The target was Endonuclease VII: MIWTKDKLWELKELYENPFNNAKEIAEHFNMSVRELYNLAHRKGFVRGTYQEFGYQKCSTCKQILEANSDNFYINKNYKNGFGYECRPCARKRRMKKYYINKDVEK

The starting nanobody, numbered sequentially along its chain, was: EVQLQESGGGLVQAGGSLRLSCAASGSIFRVINMGWYRQAPGKQREVVAVIFALGRTYYVDSVKGRFTISRDNAKNTVYLQMNSLKPEDTAVYYCNVFSSPYGGGGEWGKGTLVTVSS

Folding the sequences together gives this model.
């Protein structure tokens, strides 16, 4: 394959986005996954992380969500300003604790 | 960065069809993953369909077999063909860069309202 500047730019953008499957990228460019990784290494392309795209993984359910106040509670103690447990999981844990305390009191 | 404009919503009878369009700007369109999301009144916004940069698709179970997502890189446009529409499909539909099932990677637009009457 002849690597034009445009094709290399396309490969870099696809590769560095962590949501793109490396097998699909390799197939798109008619190469093996090993060849893709070797080329990326030679060119200095690195797989991005979802944090660089403004997302974080919930510590409880492991779902990847946009890092904002809609999905996570604000917490100034963390670098990004949000706690790592998503709002649904935090509500579920709070309800579980309520029922345990209610049973003990009876 | 990426500017997005939804269109194609409207009022339709149950069992009918609509085609939504999402026009995007910029040369990066062919390398980004795109999603259609919807939000019904009083509910959380949720993904309904995703098309990845290289053509892989994903659909939530409730629309699988009825909705088809597609992209046209020459026109920088993503489509959502919605067939066999049901009243429960009534929502404001949004397109965005896809990064997770619960949220996109960009700013949300105004969306396009789809109303399905019984």
């Amino acid at each position: 394959m002849i690597w034009t500047k445009d094709k290399l730019w396309e490969l870099k953008e696809l590769y560095e986005n962590p949501f793109n499957n490396a097998k699909e990228i390799a197939e798109h460019f008619n190469m093996s996954v090993r060849e893709l990784y070797n080329l990326a290494h030679r060119k200095g392309f690195v797989r991005g992380t979802y944090q660089e795209f403004g997302y974080q993984k919930c510590s409880t359910c492991k779902q990847i969500l946009e890092a904002n106040s809609d999905n996570f509670y604000i917490n100034k103690n963390y670098k990004n300003g949000f706690g790592y447990e998503c709002r649904p999981c935090a509500r579920k844990r709070r309800m579980k604790k309520y029922y345990i305390n209610k049973d003990v009191e009876k | 960065e990426v500017q997005l404009q939804e269109s194609g919503g409207g009022l339709v009878q149950a069992g009918g069809s609509l085609r939504l369009s999402c026009a995007a700007s910029g040369s990066i369109f062919r390398v980004i993953n795109m999603g259609w999301y919807r939000q019904a009144p009083g509910k959380q916004r949720e993904v309904v369909a995703v098309i990845f940069a290289l053509g892989r698709t994903y659909y939530v179970d409730s629309v699988k077999g009825r909705f088809t997502i597609s992209r046209d890189n020459a026109k920088n446009t993503v489509y959502l063909q919605m067939n066999s529409l049901k009243p429960e499909d009534t929502a404001v539909y949004y397109c965005n860069v896809f990064s997770s099932p619960y949220g996109g990677g960009g700013e949300w637009g105004k969306g396009t309202l789809v109303t399905v009457s019984s």

All structures and effects on binding were computed, not measured, with each verdict reflecting how a model rated the predicted interface.

## Trial 1: Positions 99 and 102

With S to G at position 99 and Y to R at position 102, the predicted verdict for binding was improvement. The starting nanobody could not be placed reliably on the target, but this variant could. In CDR3, G99 brushed target N17, F19, F53 and Y55, and R102 just reached target E52. Such light contacts did not explain the gain. Both mutations were kept, forming the new baseline.

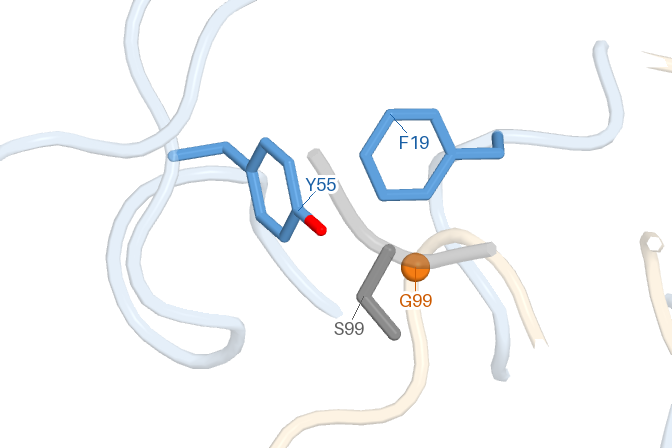
S to G at position 99 near target F19 and Y55, with the old binder laid onto the new pose (old side chain gray, new orange, target residues blue). Here and below, any dashes link polar atoms that lie close in one sampled model; some don't hold up in repeat predictions, and the text doesn't count them.

## Trial 2: Positions 32 and 101

The variant with I to L at position 32 and P to I at position 101 was predicted to bind more tightly than the baseline. Position 32 in CDR1 made no lasting contact either way, and I101 only grazed target F53, where proline had packed. Nearby, however, the G99 backbone gained a hydrogen bond to target Y55, and R102 formed salt bridges with target E16 and E52. Removing the rigid proline may have let CDR3 settle differently, though neither mutation was tested alone. Both were carried forward.

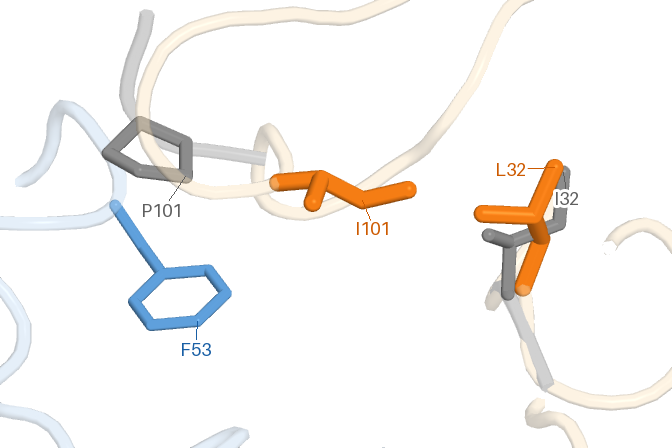
P to I at position 101 and I to L at position 32, with target F53 and the old binder laid onto the new pose.

## Trial 3: Positions 30 and 100

R to D at position 30 with S to A at position 100 greatly weakened predicted binding, leaving no reliable pose. In CDR1, R30 had rested against target W9 and formed salt bridges with target D6 and E10, acidic residues that would probably repel aspartate. S100 had hydrogen-bonded to target F53 backbone to backbone, which alanine could in principle still do. The charge reversal seemed the likelier cause, and neither mutation was kept.

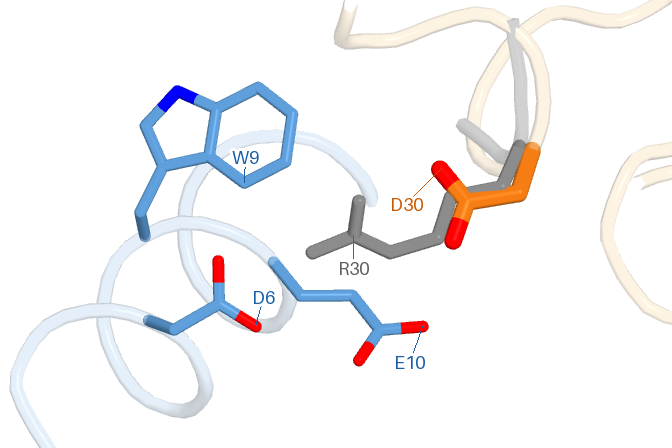
R to D at position 30, overlaid on the earlier pose beside target D6, W9 and E10.

## Trial 4: Positions 54 and 100

With L to V at position 54 and S to V at position 100, the computed verdict was severe impairment. L54 in CDR2 had nestled among target L14, E24, I25 and H28, and the variant could no longer be placed with confidence. Valine may have been too short for that patch, while its branching at position 100 could have strained CDR3. The baseline stayed.

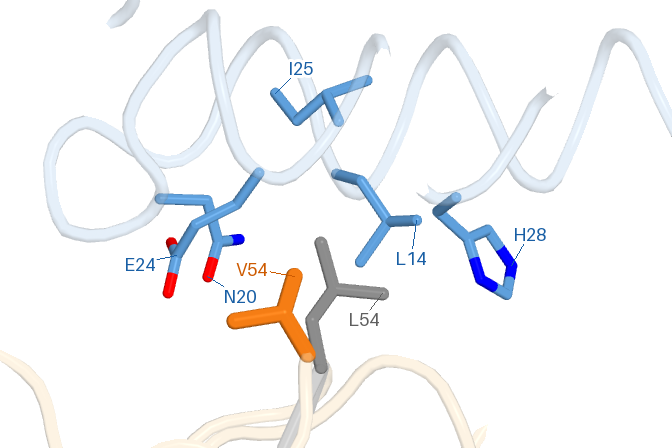
L to V at position 54, overlaid on the earlier pose among target L14, N20, E24, I25 and H28.

## Trial 5: Positions 52 and 56

The variant with F to W at position 52 and R to D at position 56 was predicted to bind far less tightly. In CDR2, W52 replaced packing against target F19 with a hydrogen bond to its backbone. R56 had bonded to that backbone and formed a salt bridge with target E24, whereas D56 put a negative charge beside E24. The pose shifted, parting L54 from target L14 and F98 from target Y55. Charge repulsion was a plausible cause, and both mutations were dropped.

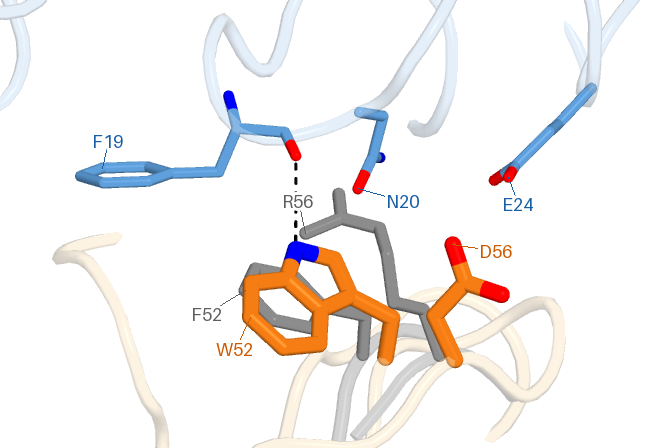
R to D at position 56 and F to W at position 52, with target F19, N20 and E24.

## Trial 6: Positions 27 and 52

S to N at position 27 with F to H at position 52 left predicted binding about unchanged. Either small polar residue at position 27 in CDR1 only skimmed target W9. H52 exchanged packing against target F19 for a hydrogen bond to its backbone, possibly an even trade. Neither mutation was kept.

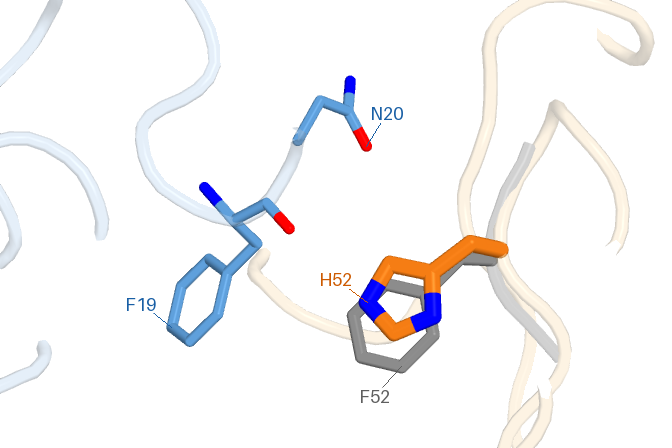
F to H at position 52, beside target F19 and N20.

## Trial 7: Positions 30 and 31

With R to K at position 30 and V to K at position 31, the prediction was severe impairment, and no dependable pose remained. V31 had packed among target W9, E10, E13 and L14, where a long, charged lysine may have fitted poorly despite the nearby acids. K30 preserved the charge but lacked arginine's flat, multiply bonding head, which had served target D6, W9 and E10. Either mutation could have been responsible, and both were discarded.

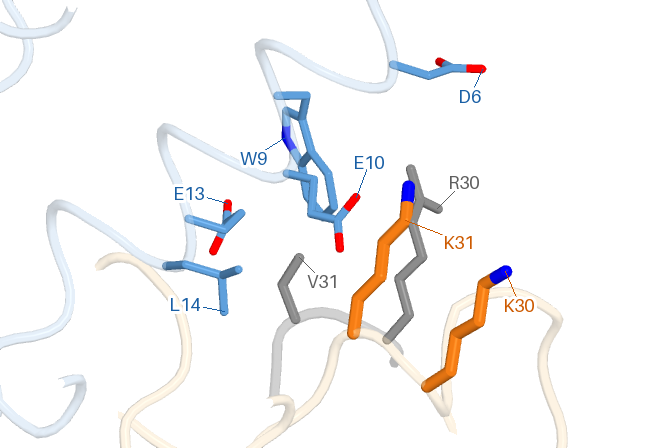
V to K at position 31 and R to K at position 30, with target D6, W9, E10, E13 and L14.

## Trial 8: Positions 52 and 101

The variant with F to W at position 52 and I to F at position 101 was expected to bind about as tightly as the baseline, which was retained. W52 again bonded to the backbone of target F19, F101 lightly touched target E52 and F53, and F98 lost its packing against target Y55. Tolerance of tryptophan here pointed to D56 as the main problem in trial 5.

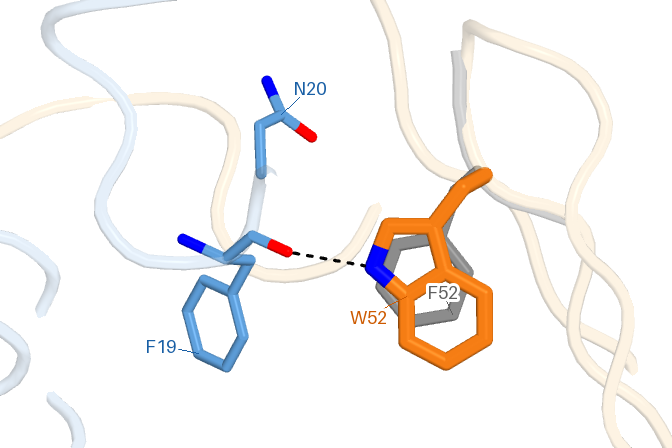
F to W at position 52, beside target F19 and N20.

## Trial 9: Position 100

S to G at position 100 strengthened predicted binding and joined the baseline. The contacts did not explain why. G100 lost serine's backbone hydrogen bond with target F53 and only brushed F53 and Y55. Also lost were the R30 salt bridge to target E10, the R56 bond to the backbone of target F19, and F98 packing against target Y55. Glycine may have allowed a more relaxed CDR3 conformation.

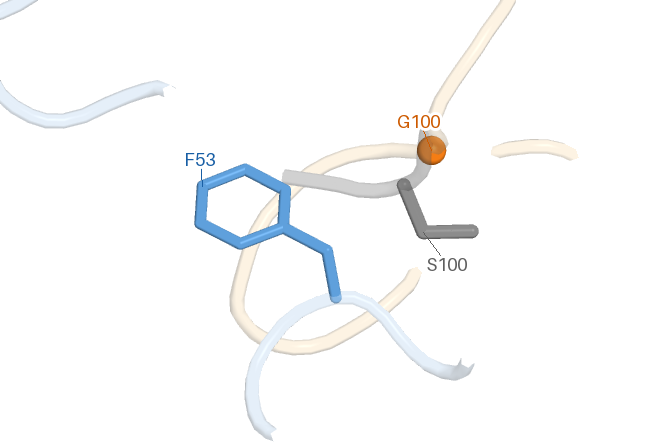
S to G at position 100, beside target F53.

## Trial 10: Position 54

With L to V at position 54 alone, the computed verdict was severe impairment. Leucine had still been seated against target L14, E24, I25 and H28, and the variant had no trustworthy pose. Both side chains are hydrophobic, so leucine's reach and shape probably mattered. This mutation could have sufficed for the loss in trial 4, and L54 stayed.

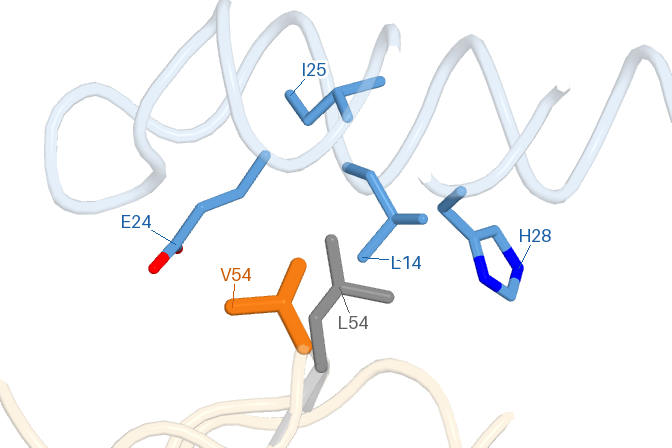
L to V at position 54, overlaid on the earlier pose among target L14, E24, I25 and H28.

## Trial 11: Positions 98 and 101

The variant with F to R at position 98 and I to F at position 101 was predicted to bind less tightly. F98 in CDR3 had packed against target F19, while R98 merely grazed target Y55. F101 made the same light contacts as in trial 8, where it was tolerated, so losing the aromatic pairing with F19 was the likelier cost. Neither mutation was adopted.

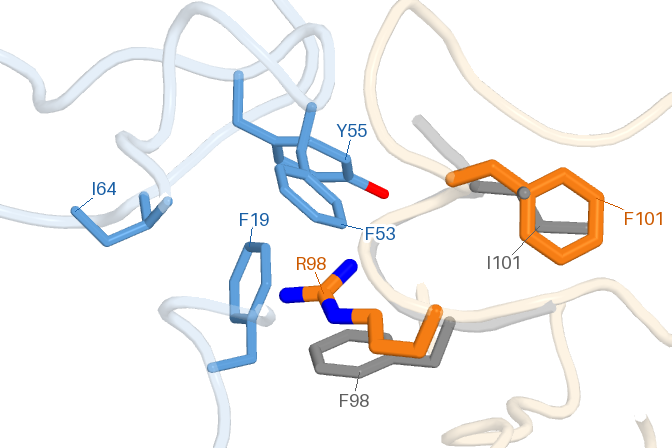
I to F at position 101 and F to R at position 98, with target F19, F53, Y55 and I64.

## Trial 12: Positions 28 and 101

I to L at both positions 28 and 101 left modelled binding essentially unchanged. L28 in CDR1 lay against target W9 as isoleucine had, and L101 added a faint touch on target E52 to the one on F53. Neither site appeared sensitive to side-chain branching, and the baseline stood.

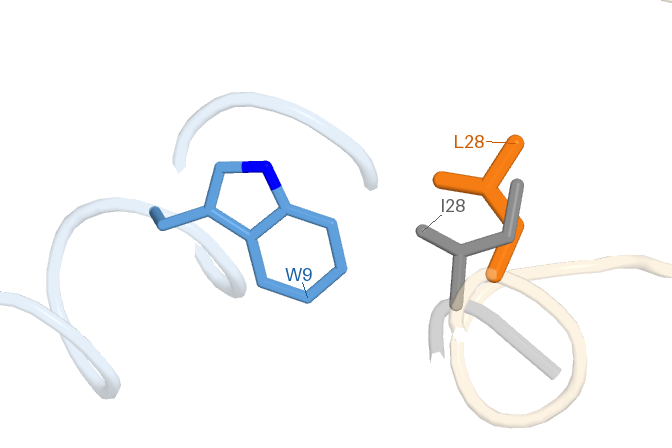
I to L at position 28, beside target W9.

## Trial 13: Position 99

With G to M at position 99, the predicted verdict was impairment. Methionine gained packing against target F19 but gave up glycine's backbone hydrogen bond to target Y55. Making room for the long side chain may have displaced the loop at a cost the new contact could not repay. G99 was retained.

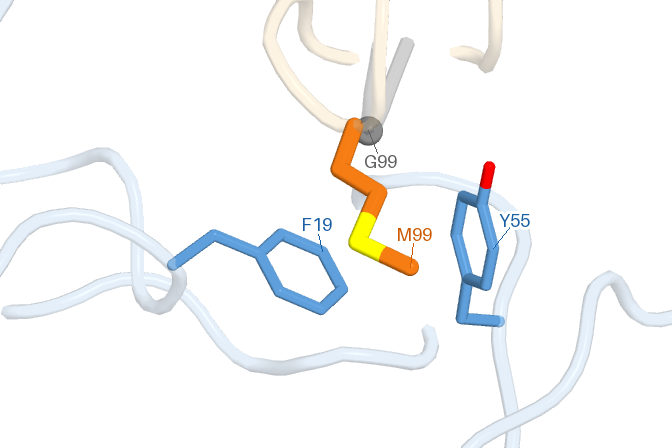
G to M at position 99, with target F19 and Y55.

## Trial 14: Positions 33 and 56

The variant with N to W at position 33 and R to Y at position 56 was predicted to bind far less tightly and could not be placed reliably. N33 in CDR1 had hydrogen-bonded to target N20, and R56 had packed and paired its charge with target E24. Tryptophan may have crowded the first site, while neutral tyrosine could not supply the salt bridge. Both were dropped, their separate effects unresolved.

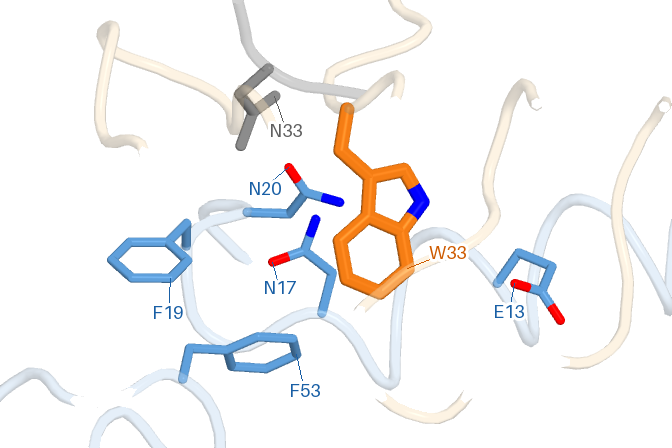
N to W at position 33, with target E13, N17, F19, N20 and F53.

## Trial 15: Positions 28 and 106

I to T at position 28 with G to N at position 106 strengthened predicted binding, and both entered the baseline. The smaller, more polar T28 still packed against target W9, and position 106 in CDR3 had no persistent target contact before or after. These contacts neither explained the gain nor showed which mutation produced it.

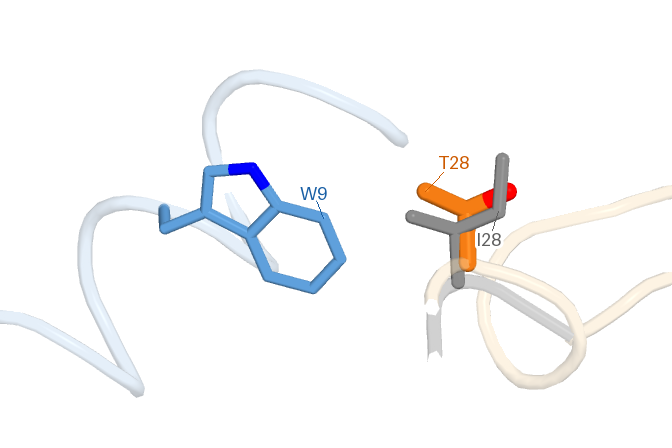
I to T at position 28, beside target W9.

## Trial 16: Positions 99 and 102

With G to V at position 99 and R to H at position 102, the prediction was severe impairment. Although near the like-charged target K12, R102 had held target E16 by a salt bridge and a bond to its backbone, and packed against target F53. The shorter, mostly neutral H102 kept none of this. V99 grazed only target F53, where glycine had also brushed F19 and Y55.

Elsewhere, hydrogen bonds from N33 to target N20 and G103 to target E52 disappeared, as did R56 packing against target E24. R30 and R56 regained their links to target E10 and F19, respectively. Losing R102 plausibly dominated, though valine may have contributed, and neither mutation was kept.

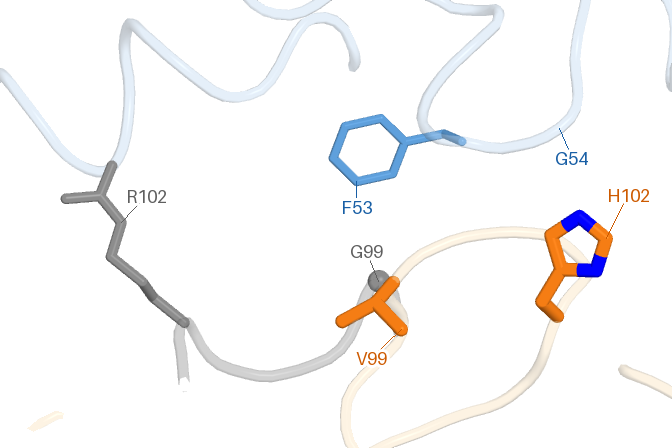
R to H at position 102 and G to V at position 99, with target F53 and G54 and the old binder laid onto the new pose.

## Trial 17: Positions 33 and 99

The variant with N to G at position 33 and G to T at position 99 was expected to bind about as tightly as the baseline. G33 lost the bond to target N20, while T99 packed against target F19 and bonded through its backbone to target N17. R30 and R56 again recovered their links to target E10 and F19, the F98 backbone bonded to target Y55, and R102 no longer sat close to target K12. Gains and losses may have cancelled, and the baseline stayed.

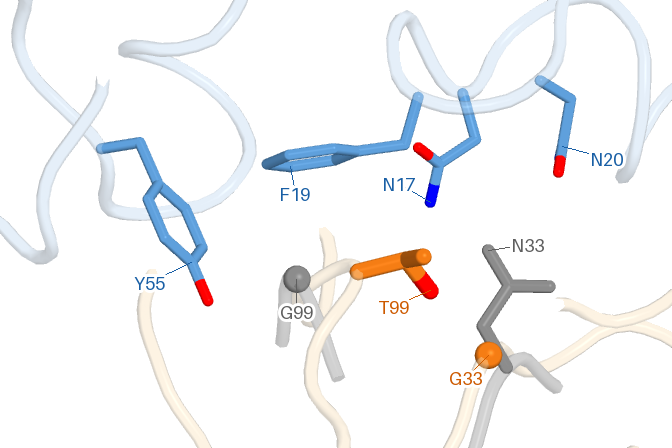
G to T at position 99 and N to G at position 33, with target N17, F19, N20 and Y55.

## What the predictions favored

The best design came from trial 15: EVQLQESGGGLVQAGGSLRLSCAASGSTFRVLNMGWYRQAPGKQREVVAVIFALGRTYYVDSVKGRFTISRDNAKNTVYLQMNSLKPEDTAVYYCNVFGGIRGGGNEWGKGTLVTVSS

It differed from the start by T28, L32, G99, G100, I101, R102 and N106, with far better predicted binding and a confidently modelled interface.

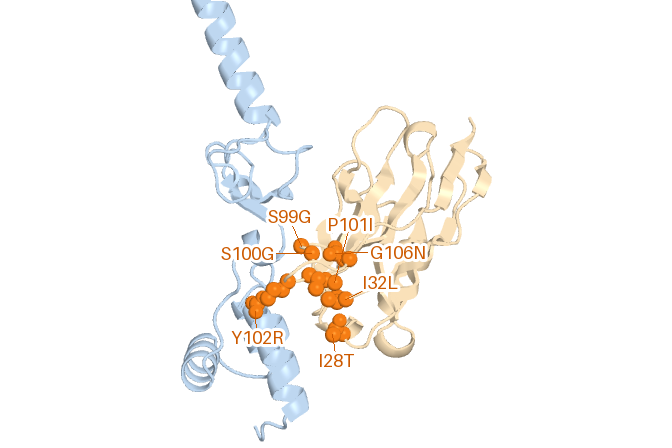
The final complex, with the target pale blue, the binder pale orange and side chains that differ from the start as orange spheres.

The predictions favored positive charge facing the target's acidic residues: binder R30 at D6, R56 at E24 and R102 at E16. They also favored hydrophobic packing, with V31 against target W9 and L14, an aromatic F98 against target F19, and L54 among target L14, E24, I25 and H28. Of these, only L54 was tested alone. Hydrogen bonds from N33 to target N20 and between the backbones of G103 and target E52 completed the interface.

In CDR3, glycine was preferred at position 100, and position 99 accepted glycine or, alongside G33, threonine. Positions 27, 28, 52 and 101 tolerated some variety. The predictions argued against shortening L54 to valine or placing methionine at 99 and, less directly, against charges at 31 or 98, bulk at 33, and replacing the three interface arginines, particularly with acidic residues.